The target is an HMA domain-containing protein from Aequorivita, possibly a single domain of it.

Target sequence: MFELTTLDLNQTTTLNQQVLVFGSNIDTQLKETVVKVLLQDLPGVTDISVDRDNWERILRLECNPEVPSDLVVAKVRSIGFKCYELVG

Starting nanobody, numbered sequentially along the chain: QVQLVESGGGLVQAGGSLRLSCAVSGRTSSINFGGWFRQAPGKEREFVATISWSSGSTLYADSVKGRFTISRDTAKNMVFLQMNSLKIEDTALYYCAVYRVRPLGFGDVDVDPDYWGQGTQVTVSS

Co-folded model of the target and the binder:
Amino acid sequence: MFELTTLDLNQTTTLNQQVLVFGSNIDTQLKETVVKVLLQDLPGVTDISVDRDNWERILRLECNPEVPSDLVVAKVRSIGFKCYELVG
Amino acid sequence: QVQLVESGGGLVQAGGSLRLSCAVSGRTSSINFGGWFRQAPGKEREFVATISWSSGSTLYADSVKGRFTISRDTAKNMVFLQMNSLKIEDTALYYCAVYRVRPLGFGDVDVDPDYWGQGTQVTVSS
């Protein structure tokens, strides 16, 4: 009963995933690794990828709709990286 | 300065297990991450696993997910790599590294490992 209820609530809260997209300066595998470890600790983040070959070094998150993009920006900047949300 | 000494490598049959250890000494207060990397002959060094020193959060290369587990002991300044279900393609010289995130100003960052160990050889036979 408890475990099924908890699982159902989690599945319900993640049914409507959003995609957040950011420009960055994450241009090496180690930088990507560090940022992924930092961001995976945020509640509601389900997937993190970086396109290091793109000139803007695109950081892409799949996450719950409640995750604010400003929080992601603040977290990435807190360890010294550039990060800005991409509109569109 | 930081010194790293890897141990635990050896010859093992495919499907077997090994546990690598890395003893970290010196000025360890600036470490943000521990990691394992490997280099097969004729190939570039590749990422295997990393662990956050403070939180214990981990990240793995896709090729080792589900088979390898990185851990650390912050009191003893050690990093470990438990390697299970070993494959021939895991044969490599395994390096321990510790690194920090260094802001350089104007949003620029350096994350290169400052210190590497000598490496410990892992050889997986069929």

All structures and changes in binding described here are computed, not measured.

The first mutant changes binder leucine 59 to asparagine and proline 113 to arginine, and its predicted hold on the target is looser than that of the starting design, which remains the template. In CDR2, Asn59 meets target Val37 but gives up leucine's contacts with Thr33 and Lys36. In CDR3, Pro113 lies against target Leu30, whereas arginine finds no lasting partner. Lost nonpolar contact at either site could be responsible.

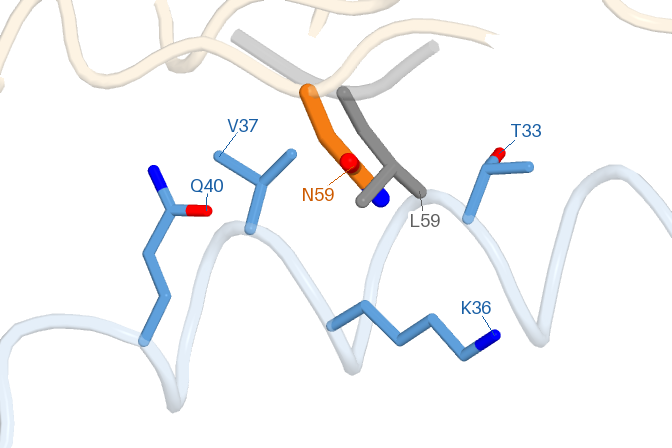
Leucine 59 to asparagine near target Thr33, Lys36 and Val37, with the old side chain gray, the new one orange and target residues blue. The close-ups each come from a single predicted structure, whose polar contacts are dashed; only those that persist from model to model count as bonds in the text.

The threonine 58 to tyrosine mutant should bind about as well as the template, which is kept. This CDR2 residue hydrogen-bonds to target Gln40 through its backbone in both designs, which may explain why a larger side chain is tolerated.

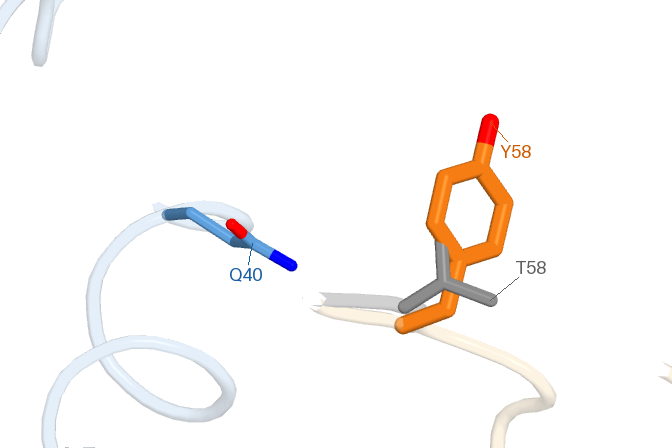
Threonine 58 to tyrosine beside target Gln40.

Changing serine 52 to leucine and serine 57 to glycine, both in CDR2, appears inconsequential for predicted binding, and neither is retained. Leu52 rests against target Val37, which serine only grazes, while Gly57 forfeits a hydrogen bond to target Asp41. A gain and a loss may cancel.

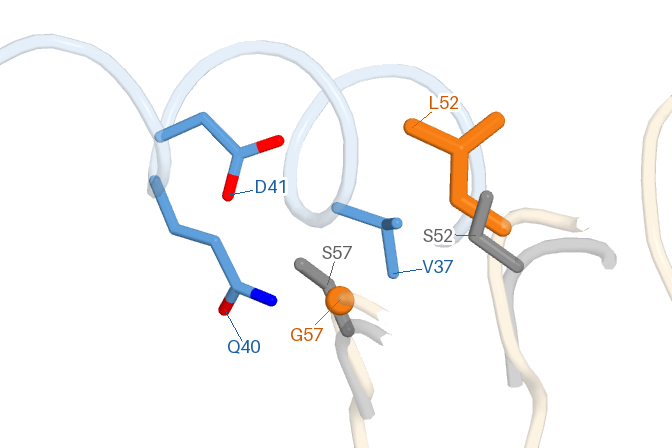
Serine 52 to leucine and serine 57 to glycine near target Val37, Gln40 and Asp41.

Per the model, leucine 59 to tyrosine with valine 111 to tyrosine probably leaves recognition intact, and the template stands. Tyr59 keeps target Lys36 and trades Thr33 for Val37. Tyr111, in CDR3, keeps target Lys31 and trades Leu30 and Val34 for Phe81. The binder shifts, apparently accommodating both rings without net benefit.

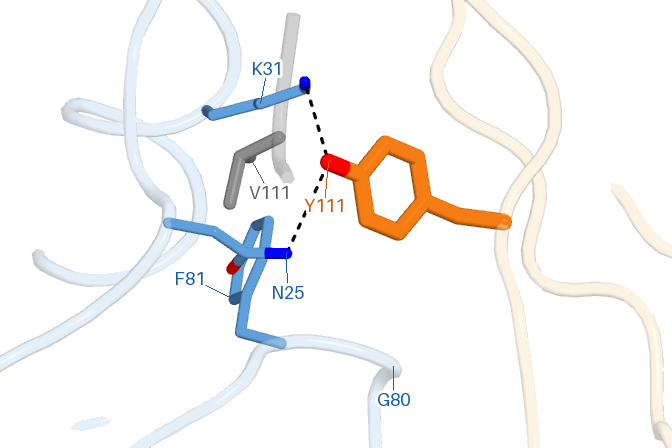
Valine 111 to tyrosine near target Lys31, Gly80 and Phe81, with the old binder superimposed on the new pose.

With phenylalanine 33 changed to isoleucine and aspartate 108 to alanine, the binder is expected to bind less strongly, so both are dropped. In the template, Phe33 of CDR1 covers target Val34 and Val37, and Asp108 of CDR3 skims target Asn25, Lys31 and Gly80. The mutant cannot be placed reliably, so contacts cannot explain the loss.

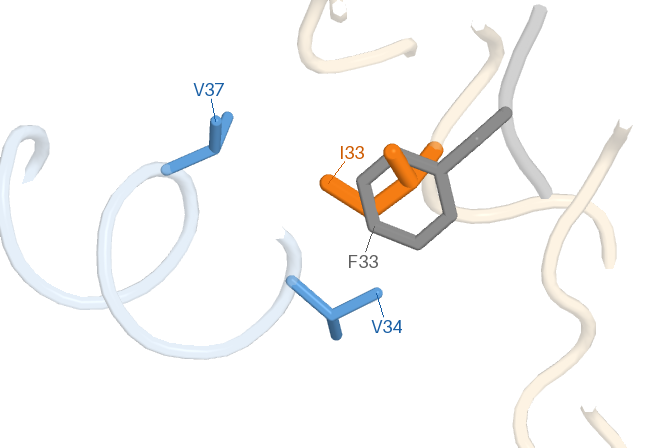
Phenylalanine 33 to isoleucine near target Val34 and Val37.

The mutant combining serine 57 to leucine with glycine 107 to arginine is predicted to bind far less tightly and is discarded. Its position on the target is uncertain. Leucine cannot reproduce serine's hydrogen bond to target Asp41, and arginine may disturb CDR3 where the Gly107 backbone bonds to target Asn25.

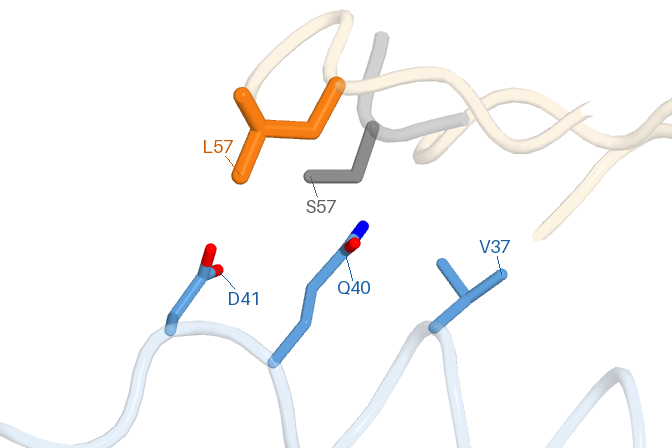
Serine 57 to leucine near target Val37, Gln40 and Asp41.

Phenylalanine 33 to valine with phenylalanine 106 to tyrosine gives a firmer predicted hold, and this mutant becomes the template. Val33 keeps target Val34 but releases Val37, while Tyr106 in CDR3 loses a faint contact with target Lys82. The binder resettles: its framework Phe37 reaches target Gln29, and its Tyr99 meets target Phe81 and hydrogen-bonds to the Ile79 backbone. The smaller residue 33 may permit this fit, though neither replacement is tested alone.

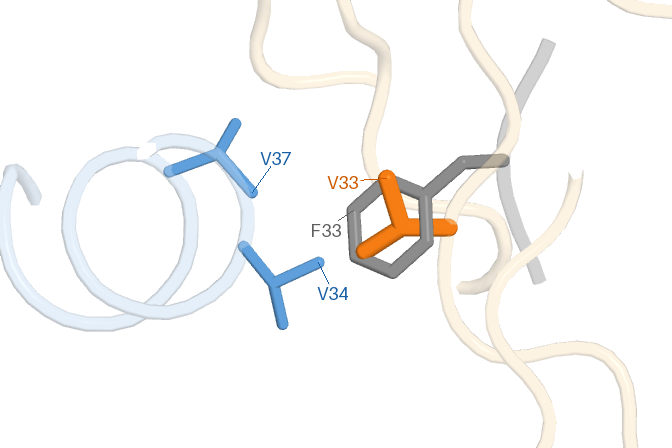
Phenylalanine 33 to valine near target Val34 and Val37.

The mutant carrying threonine 50 to tyrosine and tyrosine 99 to arginine should bind far less tightly than the template, which is retained. No dependable arrangement of the complex emerges. A ring may crowd the site where Thr50 of CDR2 meets target Thr33, and a charge may ill suit Tyr99's place in CDR3, against target Val34 and Phe81.

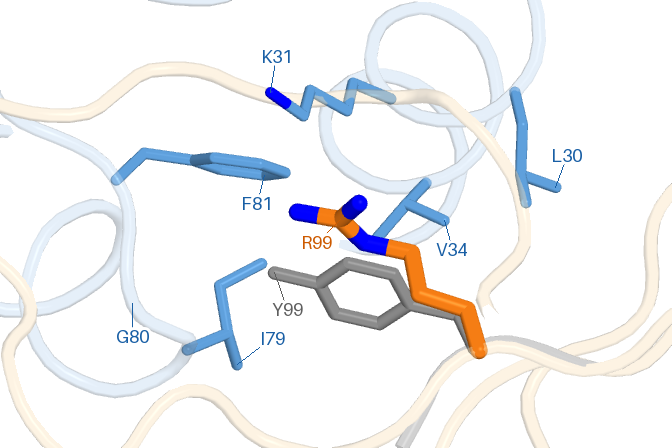
Tyrosine 99 to arginine near target Val34, Ile79 and Phe81, with the mutant superimposed on the earlier pose.

Serine 52 to glycine with serine 55 to glycine appears detrimental to predicted binding, and both are set aside. Residue 52 still only grazes target Val37, and residue 55 now brushes target Asp41. These contacts explain little, although two glycines could make CDR2 too flexible.

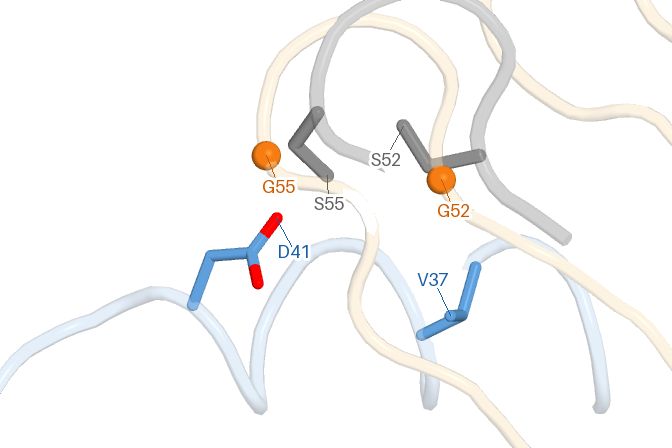
Serines 52 and 55 to glycine near target Val37 and Asp41.

In the model, serine 55 to threonine with threonine 58 to alanine probably impairs recognition, so the template is unchanged. Thr55 makes a slight new contact with target Asp41, and Ala58 preserves the backbone bond to target Gln40. The contacts do not account for the decline.

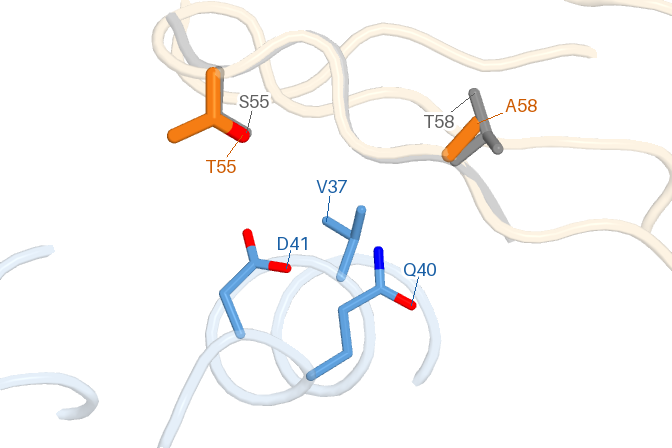
Serine 55 to threonine and threonine 58 to alanine near target Gln40 and Asp41.

With serine 52 changed to leucine alone, the binder is expected to bind more strongly, and the replacement is carried forward. Leucine reaches Val34 and Val37 on the target helix, plausibly covering nonpolar surface that serine leaves open. Binder Asn32 gains a hydrogen bond to the target Ile79 backbone and binder Thr50 one to target Thr33, while Ser57 loses its bond to target Asp41. The earlier, neutral test of Leu52 included Gly57 and used a different template.

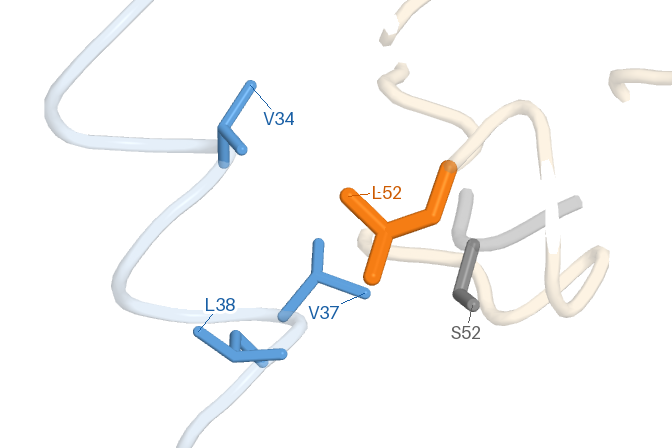
Serine 52 to leucine near target Val34, Val37 and Leu38.

The mutant with valine 33 to leucine and tyrosine 99 to valine is computed to bind less tightly and is not kept. Leu33 touches target Leu30 and Val34, as valine does. Val99 retains target Leu30, Lys31 and Val34 but no longer reaches Phe81, and binder Thr50 loses its hydrogen bond. A residue 99 too short for Phe81 is one possible cause.

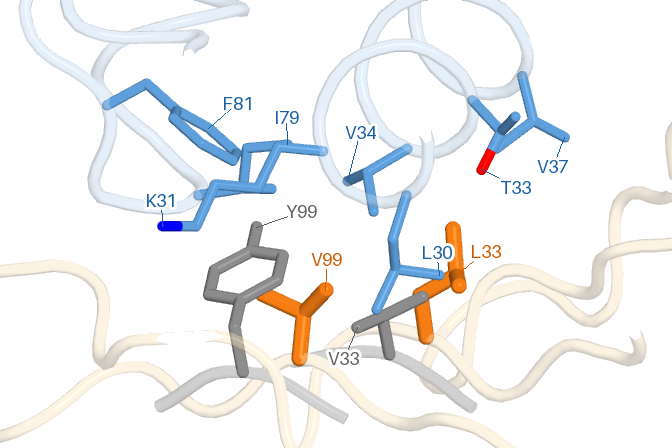
Valine 33 to leucine and tyrosine 99 to valine near target Leu30, Val34 and Phe81.

Threonine 50 to leucine leaves the predicted hold far looser, and threonine stays. Leucine still meets target Val34 and Val37 but neither touches nor hydrogen-bonds to target Thr33. The binder moves, and its Val33 and Leu52 both leave target Val34. Together with the Tyr50 mutant, this suggests a site suited to a small, hydroxyl-bearing residue.

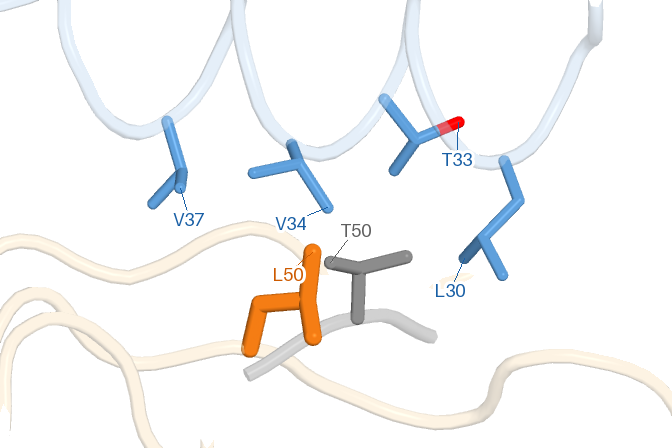
Threonine 50 to leucine near target Thr33, Val34 and Val37.

The asparagine 32 to aspartate mutant, altered in CDR1, should bind less tightly than the template, which remains. Aspartate lies against target Ile79 without hydrogen-bonding to its backbone, and the bond from binder Thr50 to target Thr33 also disappears. The likely reason is that asparagine's amide can donate to a backbone carbonyl, whereas a carboxylate cannot.

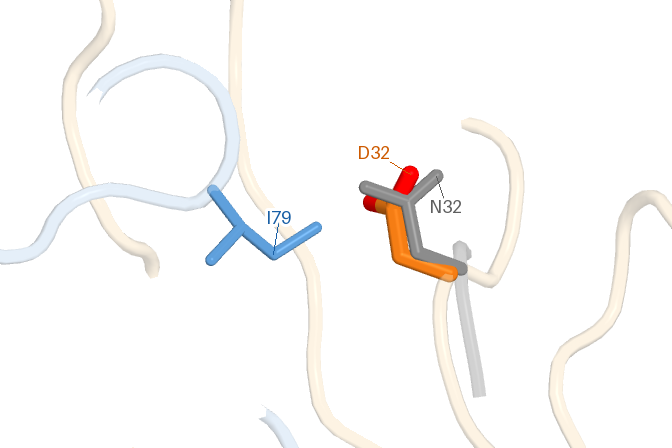
Asparagine 32 to aspartate beside target Ile79, with the old binder superimposed on the new pose.

Glycine 35 to alanine with tyrosine 99 to methionine appears beneficial to predicted binding, and the pair enters the template. Residue 35 in CDR1 only skims target Leu30, before and after. Met99 gives up target Leu30 and Lys31 but keeps Val34 and Phe81, and binder Val111 gains target Gly80. Flexible methionine may fit this nonpolar site better, or alanine may stiffen the binder, but their effects are not separated.

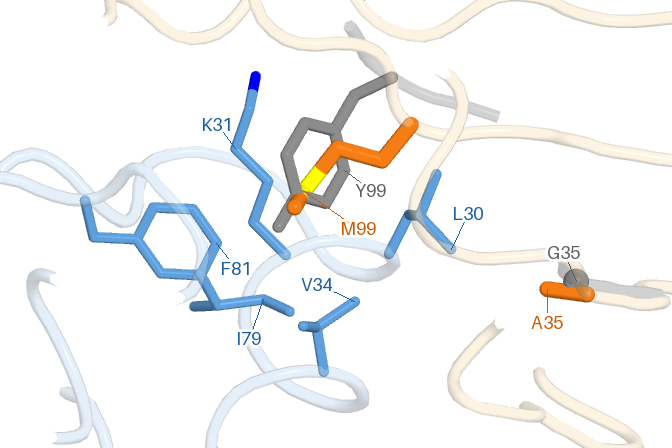
Glycine 35 to alanine and tyrosine 99 to methionine near target Leu30, Val34 and Phe81.

According to the model, aspartate 114 to serine probably impairs recognition severely, and it is rejected. In the template, this CDR3 aspartate forms a salt bridge with target Lys31, hydrogen-bonds to target Thr28 and lies against target Leu30. The shorter, uncharged serine sustains none of these contacts.

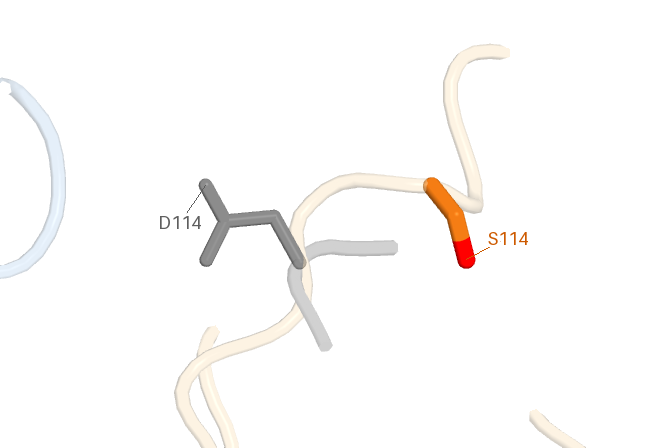
Aspartate 114 to serine, with the old binder superimposed on the new pose and no target residue close enough to draw.

With aspartate 114 changed to asparagine, binding is expected to be far weaker, so aspartate stays. Asparagine is almost the same size, yet loses the bonds to target Thr28 and Lys31 and merely brushes Leu30. Both replacements therefore point to the negative charge as the important feature.

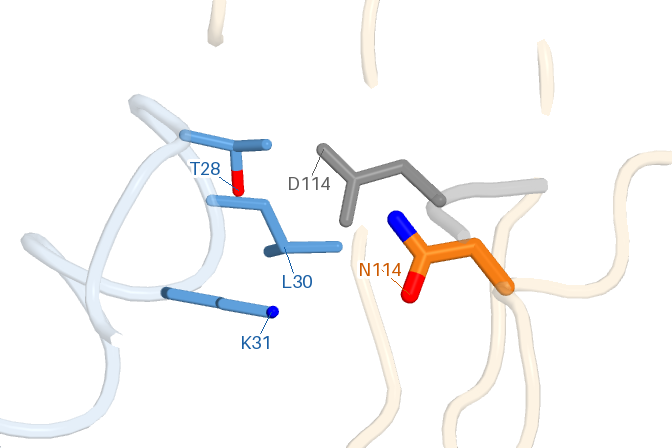
Aspartate 114 to asparagine near target Thr28, Leu30 and Lys31.

The mutant combining asparagine 32 to glutamine with leucine 52 to threonine is predicted to bind far less tightly and is not adopted. Gln32 loses the bond to the target Ile79 backbone, perhaps because it is too long, while Thr52 preserves leucine's contacts with target Val37 and Leu38. The binder shifts and its Thr50 bond breaks. New hydrogen bonds from binder Ser55 and Ser57 to target Asp41 apparently fail to compensate.

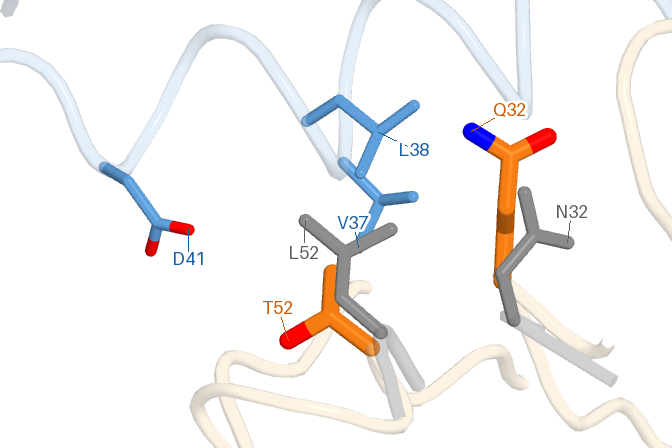
Asparagine 32 to glutamine and leucine 52 to threonine near target Val37, Leu38 and Asp41, with the old binder superimposed on the new pose.

The best design carries phenylalanine 33 to valine, glycine 35 to alanine, serine 52 to leucine, tyrosine 99 to methionine and phenylalanine 106 to tyrosine. It is predicted to bind far better than the starting nanobody, through a confidently modelled interface.

Final sequence: QVQLVESGGGLVQAGGSLRLSCAVSGRTSSINVGAWFRQAPGKEREFVATILWSSGSTLYADSVKGRFTISRDTAKNMVFLQMNSLKIEDTALYYCAVMRVRPLGYGDVDVDPDYWGQGTQVTVSS

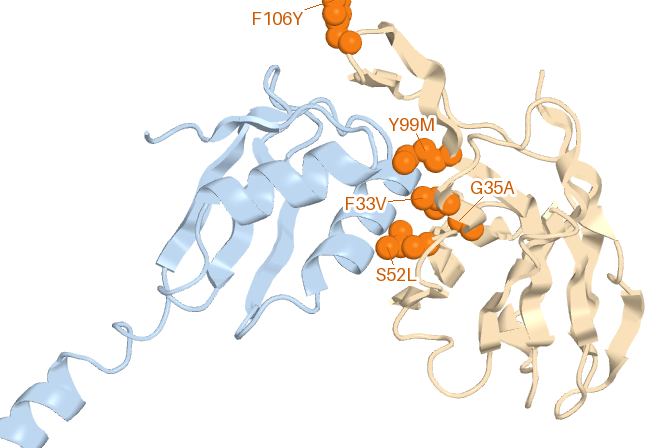
The final complex, with the target pale blue, the binder pale orange and side chains that differ from the start as orange spheres.

Against this target, the predictions favor moderately sized nonpolar side chains over the helix bearing Val34, Val37 and Leu38, and against nearby Phe81. Binder Leu52 has the most direct support, while Val33 and Met99 are supported only in paired replacements. Binder Phe37, Phe47, Leu59, Val109 and Val111 extend the contact surface.

The predictions also favor three specific polar residues in the binder: a negatively charged Asp114 for target Lys31 and Thr28, a small Thr50 for target Thr33, and Asn32 as a donor to the target Ile79 backbone. An untested salt bridge joins binder Asp110 to target Lys82. Binder position 58 bonds through its backbone and tolerates tyrosine, and hydrogen bonds to target Asp41 appear dispensable. The changes to avoid are neutralizing position 114, enlarging position 50 and replacing the asparagine at 32. Arginine or valine at 99 and replacements of Ser55 also fare poorly, though only in combination with other changes.